Nanobody substitutions against a Thermocladium HEPN domain-containing protein

The starting design is a 112-residue nanobody that sits against a HEPN domain-containing protein from Thermocladium, using all three CDRs and part of its framework.

Target sequence: MVRCELEYVNAVRSKIGFDVPPIEEEGTMDEENCFAYAGIYLLGDIYVVYMKDEERVCIEEASTIDEAREVAKRFVKSIC

Starting design: EVQLVESGGGLVQAGGSLRLSCVASGIKYFRGEYAWYRQPPGNERDWVATIVGSNTAYADSVKGRFTVSRDNAKNTLYLQMNSLEPEDTATYYCWDYDNRIWGQGTLVTVSS

A model of the two together, with the target as the first chain:
Amino acid sequence: MVRCELEYVNAVRSKIGFDVPPIEEEGTMDEENCFAYAGIYLLGDIYVVYMKDEERVCIEEASTIDEAREVAKRFVKSIC
Amino acid sequence: EVQLVESGGGLVQAGGSLRLSCVASGIKYFRGEYAWYRQPPGNERDWVATIVGSNTAYADSVKGRFTVSRDNAKNTLYLQMNSLEPEDTATYYCWDYDNRIWGQGTLVTVSS
């Protein structure tokens, strides 16, 4: 389920750690007409897909890396 | 080279106000996700506030007292701090989630 409430997003980010890099990431944040980013993180035994554009940040949990990759790809493609 | 520079810290009496600024330089676009954190003396950095687009979120300890905002024309992030308490004493850092860069920090000391 996709959650875009910024307080929820920040709560999950606190569990992961603010300086922990994603295990995989996709998208771009430095093109004039296309700002879409997805990063995949591991939290315990679940994958957290962190997705953002200029207006919002959203999180979706996935149970497998392949599911997480599909979530990330779908998000970036829907904007870029 | 991307850099963030905080300013506006200082000594203020309890109940007072300060406005902190964080100026970003060397970035192509100032449009991502930004936050303020603070580090009280001898403690870890604590999240204070986040802004992305028009959305903001705050730590419970600062809700109603602090306001984060930005001026995209100036590549600047602001933190308006009102009704300051001695417990707000900390070094305040801005954070760029997109570039993963911290500013150098600005010290805020709130005296009773």
């Amino acid at each position: 389920m996709v959650r875009c409430e910024l307080e929820y997003v920040n709560a999950v980010r606190s569990k992961i750690g603010f300086d922990v890099p994603p295990i995989e990431e996709e998208g771009t944040m430095d093109e004039e007409n296309c700002f879409a980013y997805a990063g995949i993180y591991l939290l315990g035994d679940i994958y957290v897909v962190y997705m953002k554009d200029e207006e919002r940040v959203c999180i979706e949990e996935a149970s497998t890396i392949d599911e997480a990759r599909e979530v990330a790809k779908r998000f970036v493609k829907s904007i870029c | 080279e991307v850099q963030l520079v905080e300013s506006g810290g200082g000594l203020v009496q309890a109940g007072g106000s300060l406005r902190l600024s964080c100026v970003a330089s060397g970035i192509k676009y100032f449009r991502g996700e930004y936050a303020w954190y603070r580090q009280p003396p001898g403690n870890e950095r604590d999240w204070v506030a986040t802004i992305v687009g028009s959305n903001t979120a705050y730590a419970d300890s600062v809700k109603g007292r602090f306001t984060v905002s930005r001026d995209n024309a100036k590549n600047t992030l602001y933190l308006q701090m009102n009704s300051l308490e001695p417990e707000d004493t900390a070094t305040y850092y801005c954070w760029d989630y997109d570039n993963r860069i911290w500013g150098q920090g600005t010290l805020v000391t709130v005296s009773s």

Numbering is sequential along each chain, not by an antibody scheme. CDR1 lies along the target's acidic D30–E32 loop, while CDR2 spans target helix residues L6, E7 and N10 and the E54–V57 stretch. CDR3 reaches target R13 and K52, and framework aromatics meet target F18. All structures and effects on binding here come from computed models of the complex, not from measurements.

1. The first mutant combines R31->G and Y97->S. Binder R31 bonds to the backbone of target E31 and E32, touches F35 and pairs with E54; binder Y97 rests on target R13. This variant is predicted to be a weaker binder than the start, which remains the running best. G31 only grazes target E54, and S97 hydrogen-bonds to target K52, probably too little to replace two large side chains.

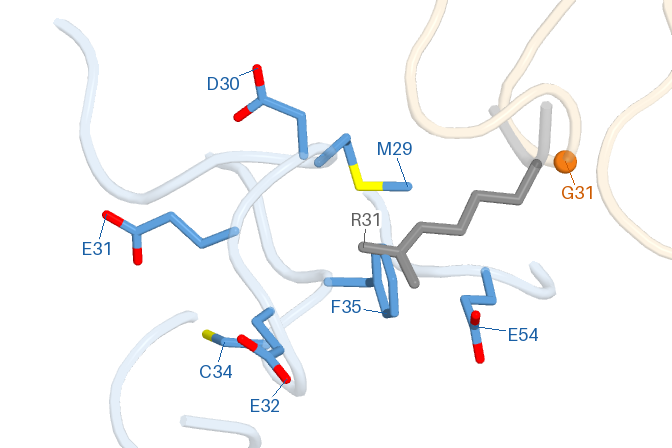
R31->G near target E31, E32, F35 and E54, with the old side chain gray, the new one orange and target residues blue. Here and below, any dashes link polar atoms that lie close in one sampled model; the discussion ignores those that don't recur across predictions.

2. E33->A and A57->Y come together. Binder E33 forms salt bridges with target R13 and K52 and contacts Y50 and V57; binder A57 sits against target L6 and E7. The prediction flags this pair as probably looser than the running best. A33 hardly reaches target V57, and Y57 keeps target L6 but not E7. A gap at 33 or excess bulk at 57 could be responsible.

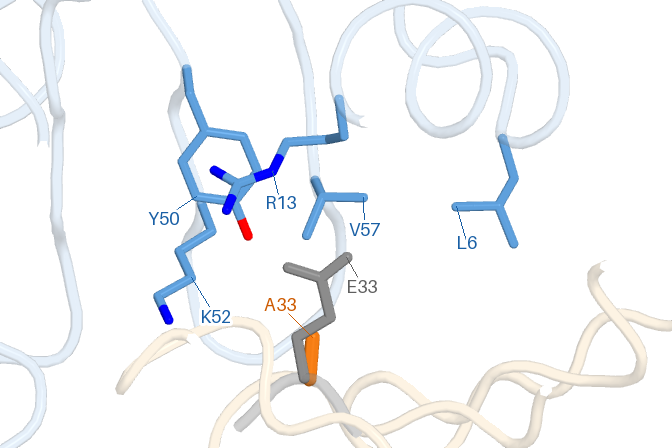
E33->A with target R13, Y50, K52 and V57.

3. Y29->G is paired with R100->N. Binder Y29 lies along target D30–E32, and binder R100 contacts target P22, E25 and Y37. The computed binding call is a loss relative to the running best. Neither new residue holds a steady contact, suggesting that both are too short to reach the old partners.

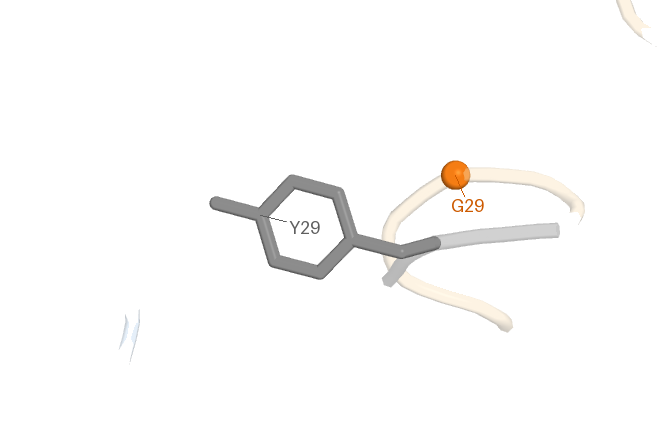
Y29->G, with the old binder laid onto the new pose and no target residue close enough to draw.

4. G32->L and T56->E alter residues that only brush target F35 and L6, respectively. For this pair, predicted binding is much lower than for the running best. L32 meets target E54 and E56 stays peripheral, while binder R31 loses target E31, E32 and F35. A side chain at 32 may push CDR1 out of place.

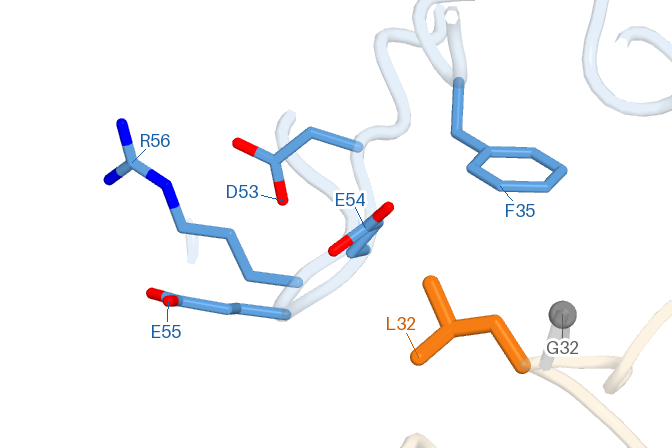
G32->L with target F35, D53 and E54.

5. Y58->W accompanies R100->Y. Binder Y58 skims target E7, while R100 has its salt bridge to target E25 and contacts with target P22 and Y37. The variant is modelled as a weaker binder than the running best. W58 remains marginal, and Y100 trades the arginine's contacts for a hydrogen bond to target Y41, possibly a poor exchange.

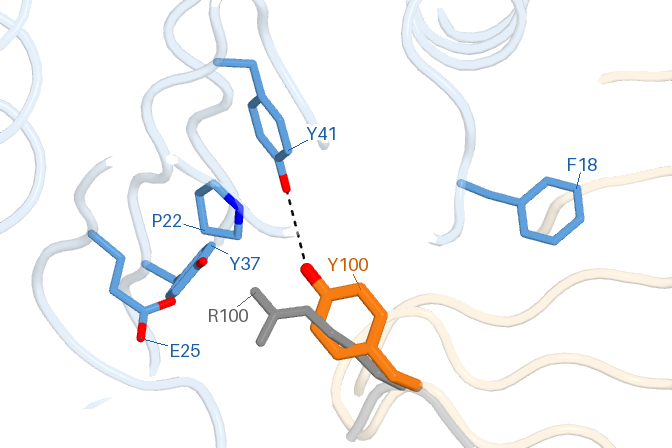
R100->Y with target P22, E25, Y37 and Y41.

6. R31->N comes with W95->M. Binder R31 links the target's acidic loop to F35 and E54; binder W95 lightly touches target F18 and D19. The prediction flags this mutant as probably tighter, and it becomes the running best. N31 rests against target E54, M95 has no steady contact, and binder V52 gains target E55. These contacts do not readily explain the improvement.

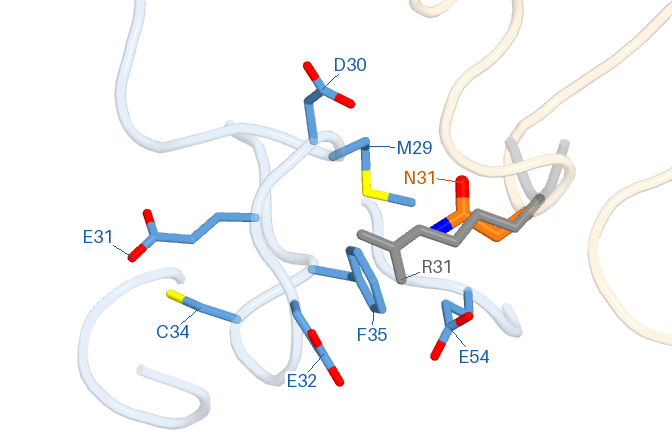
R31->N with target E31, E32, F35 and E54.

7. V52->Y and N55->Q both alter CDR2. Binder V52 touches target L6 and E55–V57, and binder N55 bonds to the backbone of target E55. The computed call is a large loss against the running best. Y52 reaches target K52 and the D53 backbone, but Q55 makes only glancing contacts and binder G53 loses its backbone bond to target E54. The larger pair may displace CDR2 in this background.

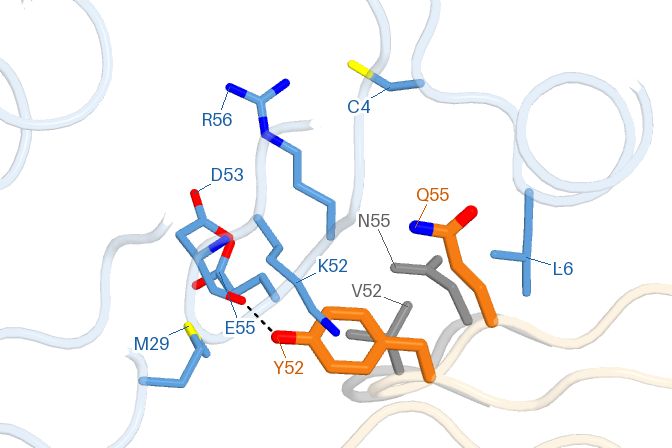
V52->Y and N55->Q with target L6, K52, D53, E55 and R56.

8. E33->L is combined with N55->Q. Binder E33 pairs with target R13 and K52 and touches V57; binder N55 holds the target E55 backbone. For this mutant, predicted binding is much higher, and both substitutions join the running best. L33 lies against target Y50 and V57, Q55 keeps the backbone bond, and binder N31 now engages target M29 and K52. Leucine plausibly suits this partly nonpolar strand surface because it avoids the cost of burying a charge.

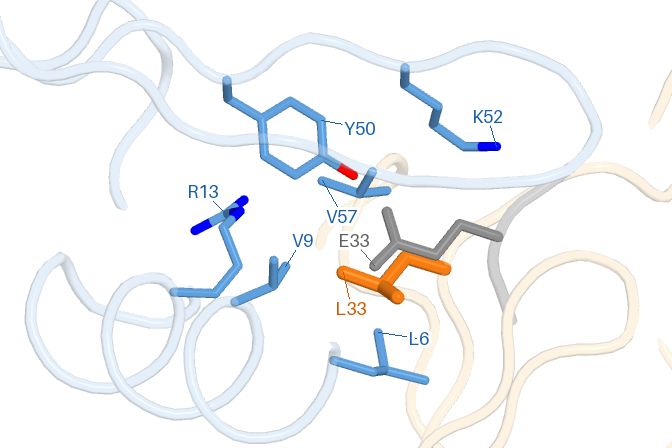
E33->L with target R13, Y50, K52 and V57.

9. G32->H comes with Y97->L. Binder G32 scarcely meets target K52, whereas Y97 hydrogen-bonds to target N10 and contacts R13 and F18. This variant is predicted to be a far weaker binder than the running best. H32 touches target M29 as binder N31 loses its packing there, and L97 gives up the target N10 bond and R13 packing. Crowding in CDR1 and loss of the tyrosine may both contribute.

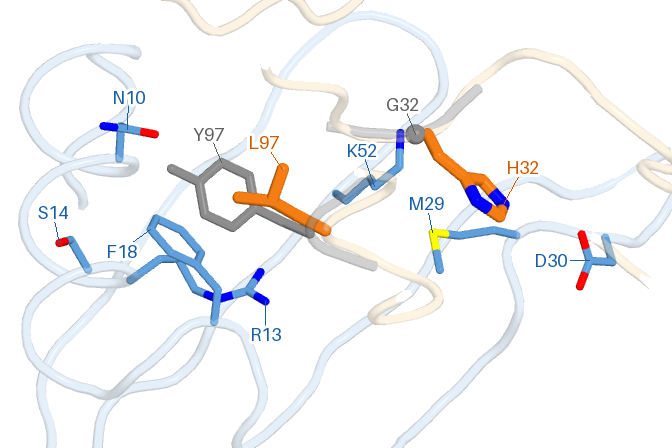
Y97->L and G32->H with target N10, R13, F18 and M29.

10. L33->E and Q55->R replace the leucine against target Y50 and V57 and the glutamine bonded to target E55. The prediction flags them as probably much looser than the running best. E33 regains a salt bridge to target R13, and R55 switches to the backbone of target C4. Framework bonds to target E7, N10 and S14 disappear. This fits a nonpolar preference at 33, though R55 may share the blame.

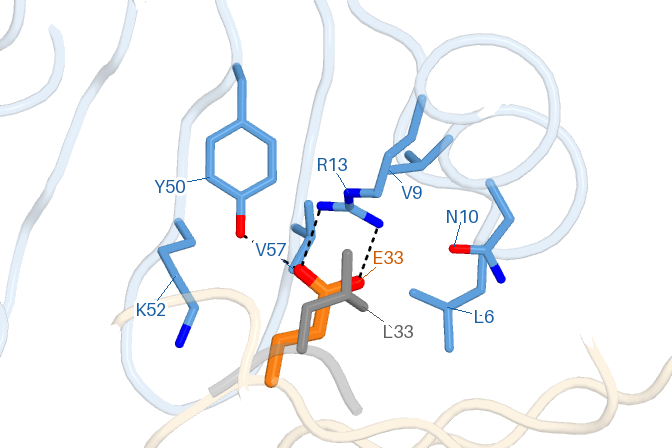
L33->E with target N10, R13, Y50 and V57.

11. A57->R alone changes the alanine nestled against target L6 and E7. The computed call is a large loss relative to the running best. The mutant cannot be placed reliably on the target, so its contacts are unknown. Arginine may simply be too large to fit beside the helix.

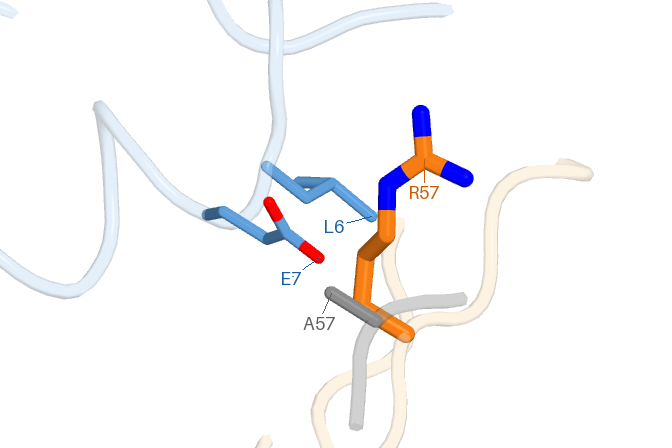
A57->R with target L6 and E7.

12. N31->R is paired with D98->N. Binder N31 engages target M29 and K52, and D98 hydrogen-bonds to target Y50 and leans on K52. For this pair, predicted binding is much lower than for the running best. R31 returns to target E31, F35 and E54, N98 moves to target M29, and binder L33 loses target Y50. A disrupted fit around target Y50 and K52 is a likely cause.

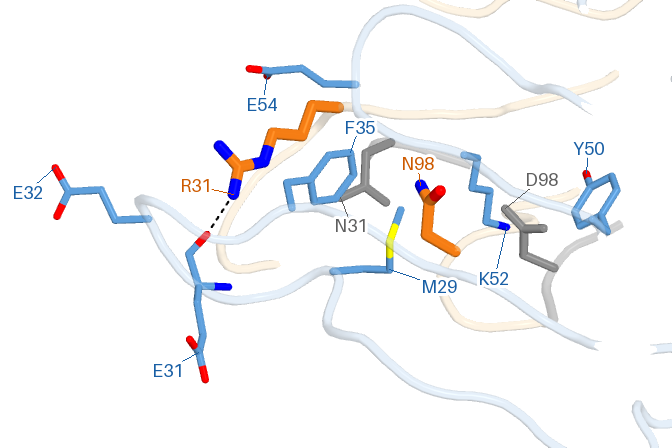
N31->R and D98->N with target M29, E31, Y50, K52 and E54.

13. R100->K changes an arginine that now lies along target D19 and P21. The variant is modelled as a far weaker binder than the running best. K100 shifts to target F18, while binder Y37 loses target F18 and S14. Positive charge alone is apparently insufficient, and lysine may disturb the neighbouring framework contacts.

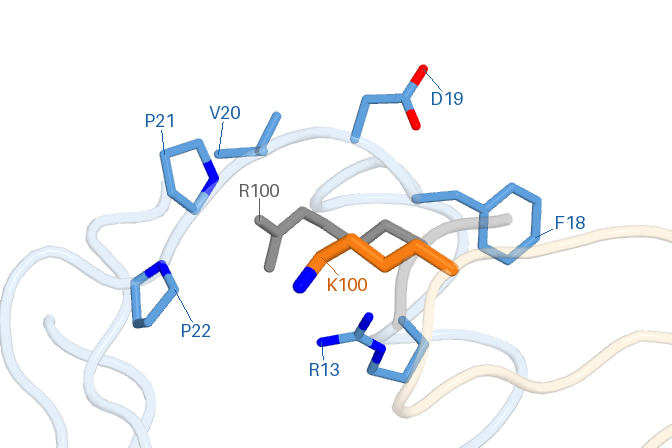
R100->K with target F18, D19 and P21.

14. A57->G removes the methyl group facing target L6 and E7. The prediction flags it as probably much looser than the running best. G57 hardly reaches either residue, and binder Q55 loses its bond to the target E55 backbone. Alanine likely fills a small space and keeps CDR2 less flexible than glycine does.

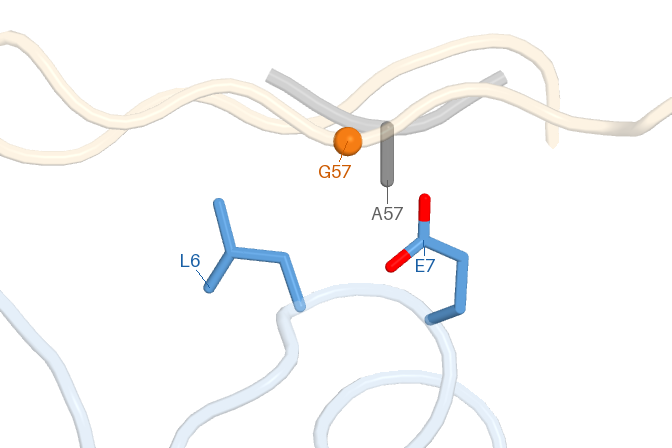
A57->G with target L6 and E7.

15. V52->Y alone replaces a valine now touching target L6 and R56. For this substitution, predicted binding is higher, and it joins the running best. Y52 keeps both partners, adds target K52 and V57, and bonds to the target D53 backbone, so broader coverage probably helps. The sequence differs from mutant 7 only in having L33 for E33, which isolates the leucine's benefit in this background.

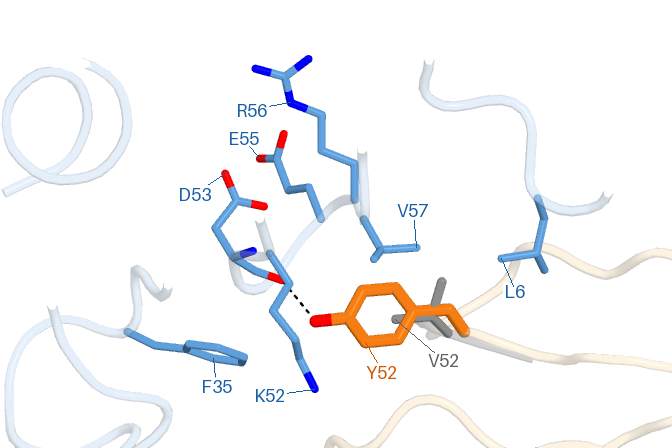
V52->Y with target L6, K52, D53, R56 and V57.

16. T56->F accompanies R100->L. Binder T56 grazes target L6, and R100 lies along target D19–P21. The variant is predicted to bind about as well as the running best, which stays unchanged. F56 remains peripheral, and L100 keeps target D19 and P21, suggesting that contact with this loop matters more than charge.

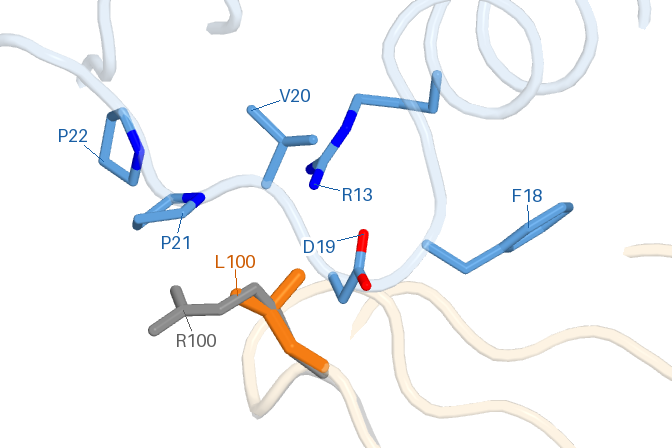
R100->L with target D19, V20 and P21.

The overall best is mutant 15, carrying R31->N, E33->L, V52->Y, N55->Q and W95->M. It is predicted to bind far better than the start, and its interface is modelled with confidence.

Final design: EVQLVESGGGLVQAGGSLRLSCVASGIKYFNGLYAWYRQPPGNERDWVATIYGSQTAYADSVKGRFTVSRDNAKNTLYLQMNSLEPEDTATYYCMDYDNRIWGQGTLVTVSS

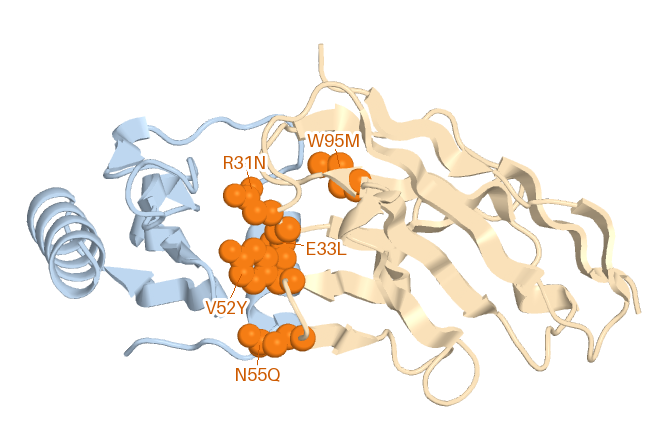
The final complex, with the target pale blue, the binder pale orange and side chains that differ from the start as orange spheres.

At the target's strands, the predictions favor a nonpolar leucine at binder position 33 against target Y50 and, with that in place, a tyrosine at 52 reaching from target L6 to the D53 backbone. Around them, binder N31 and Q55 offer neutral amides to the target backbone, and binder D98 pairs with target R13 and K52. Aromatics cover the flanks: binder Y29 on the acidic loop, W47 and Y97 on the helix, and Y37 and W102 at target F18. Support for these surrounding positions comes only from paired substitutions or modelled contacts.

The predictions also favor alanine at binder position 57 and a side chain at 100 that lies along target D19 and P21, as arginine and leucine do. They disfavor glycine or arginine at 57 and lysine at 100. On the weaker evidence of paired substitutions, they also disfavor bulk at 32 and removal of the tyrosines at 29 and 97. Glutamate at 33 fares worse than leucine despite its salt bridges, so a nearby opposite charge is not by itself a reason to choose a charged residue.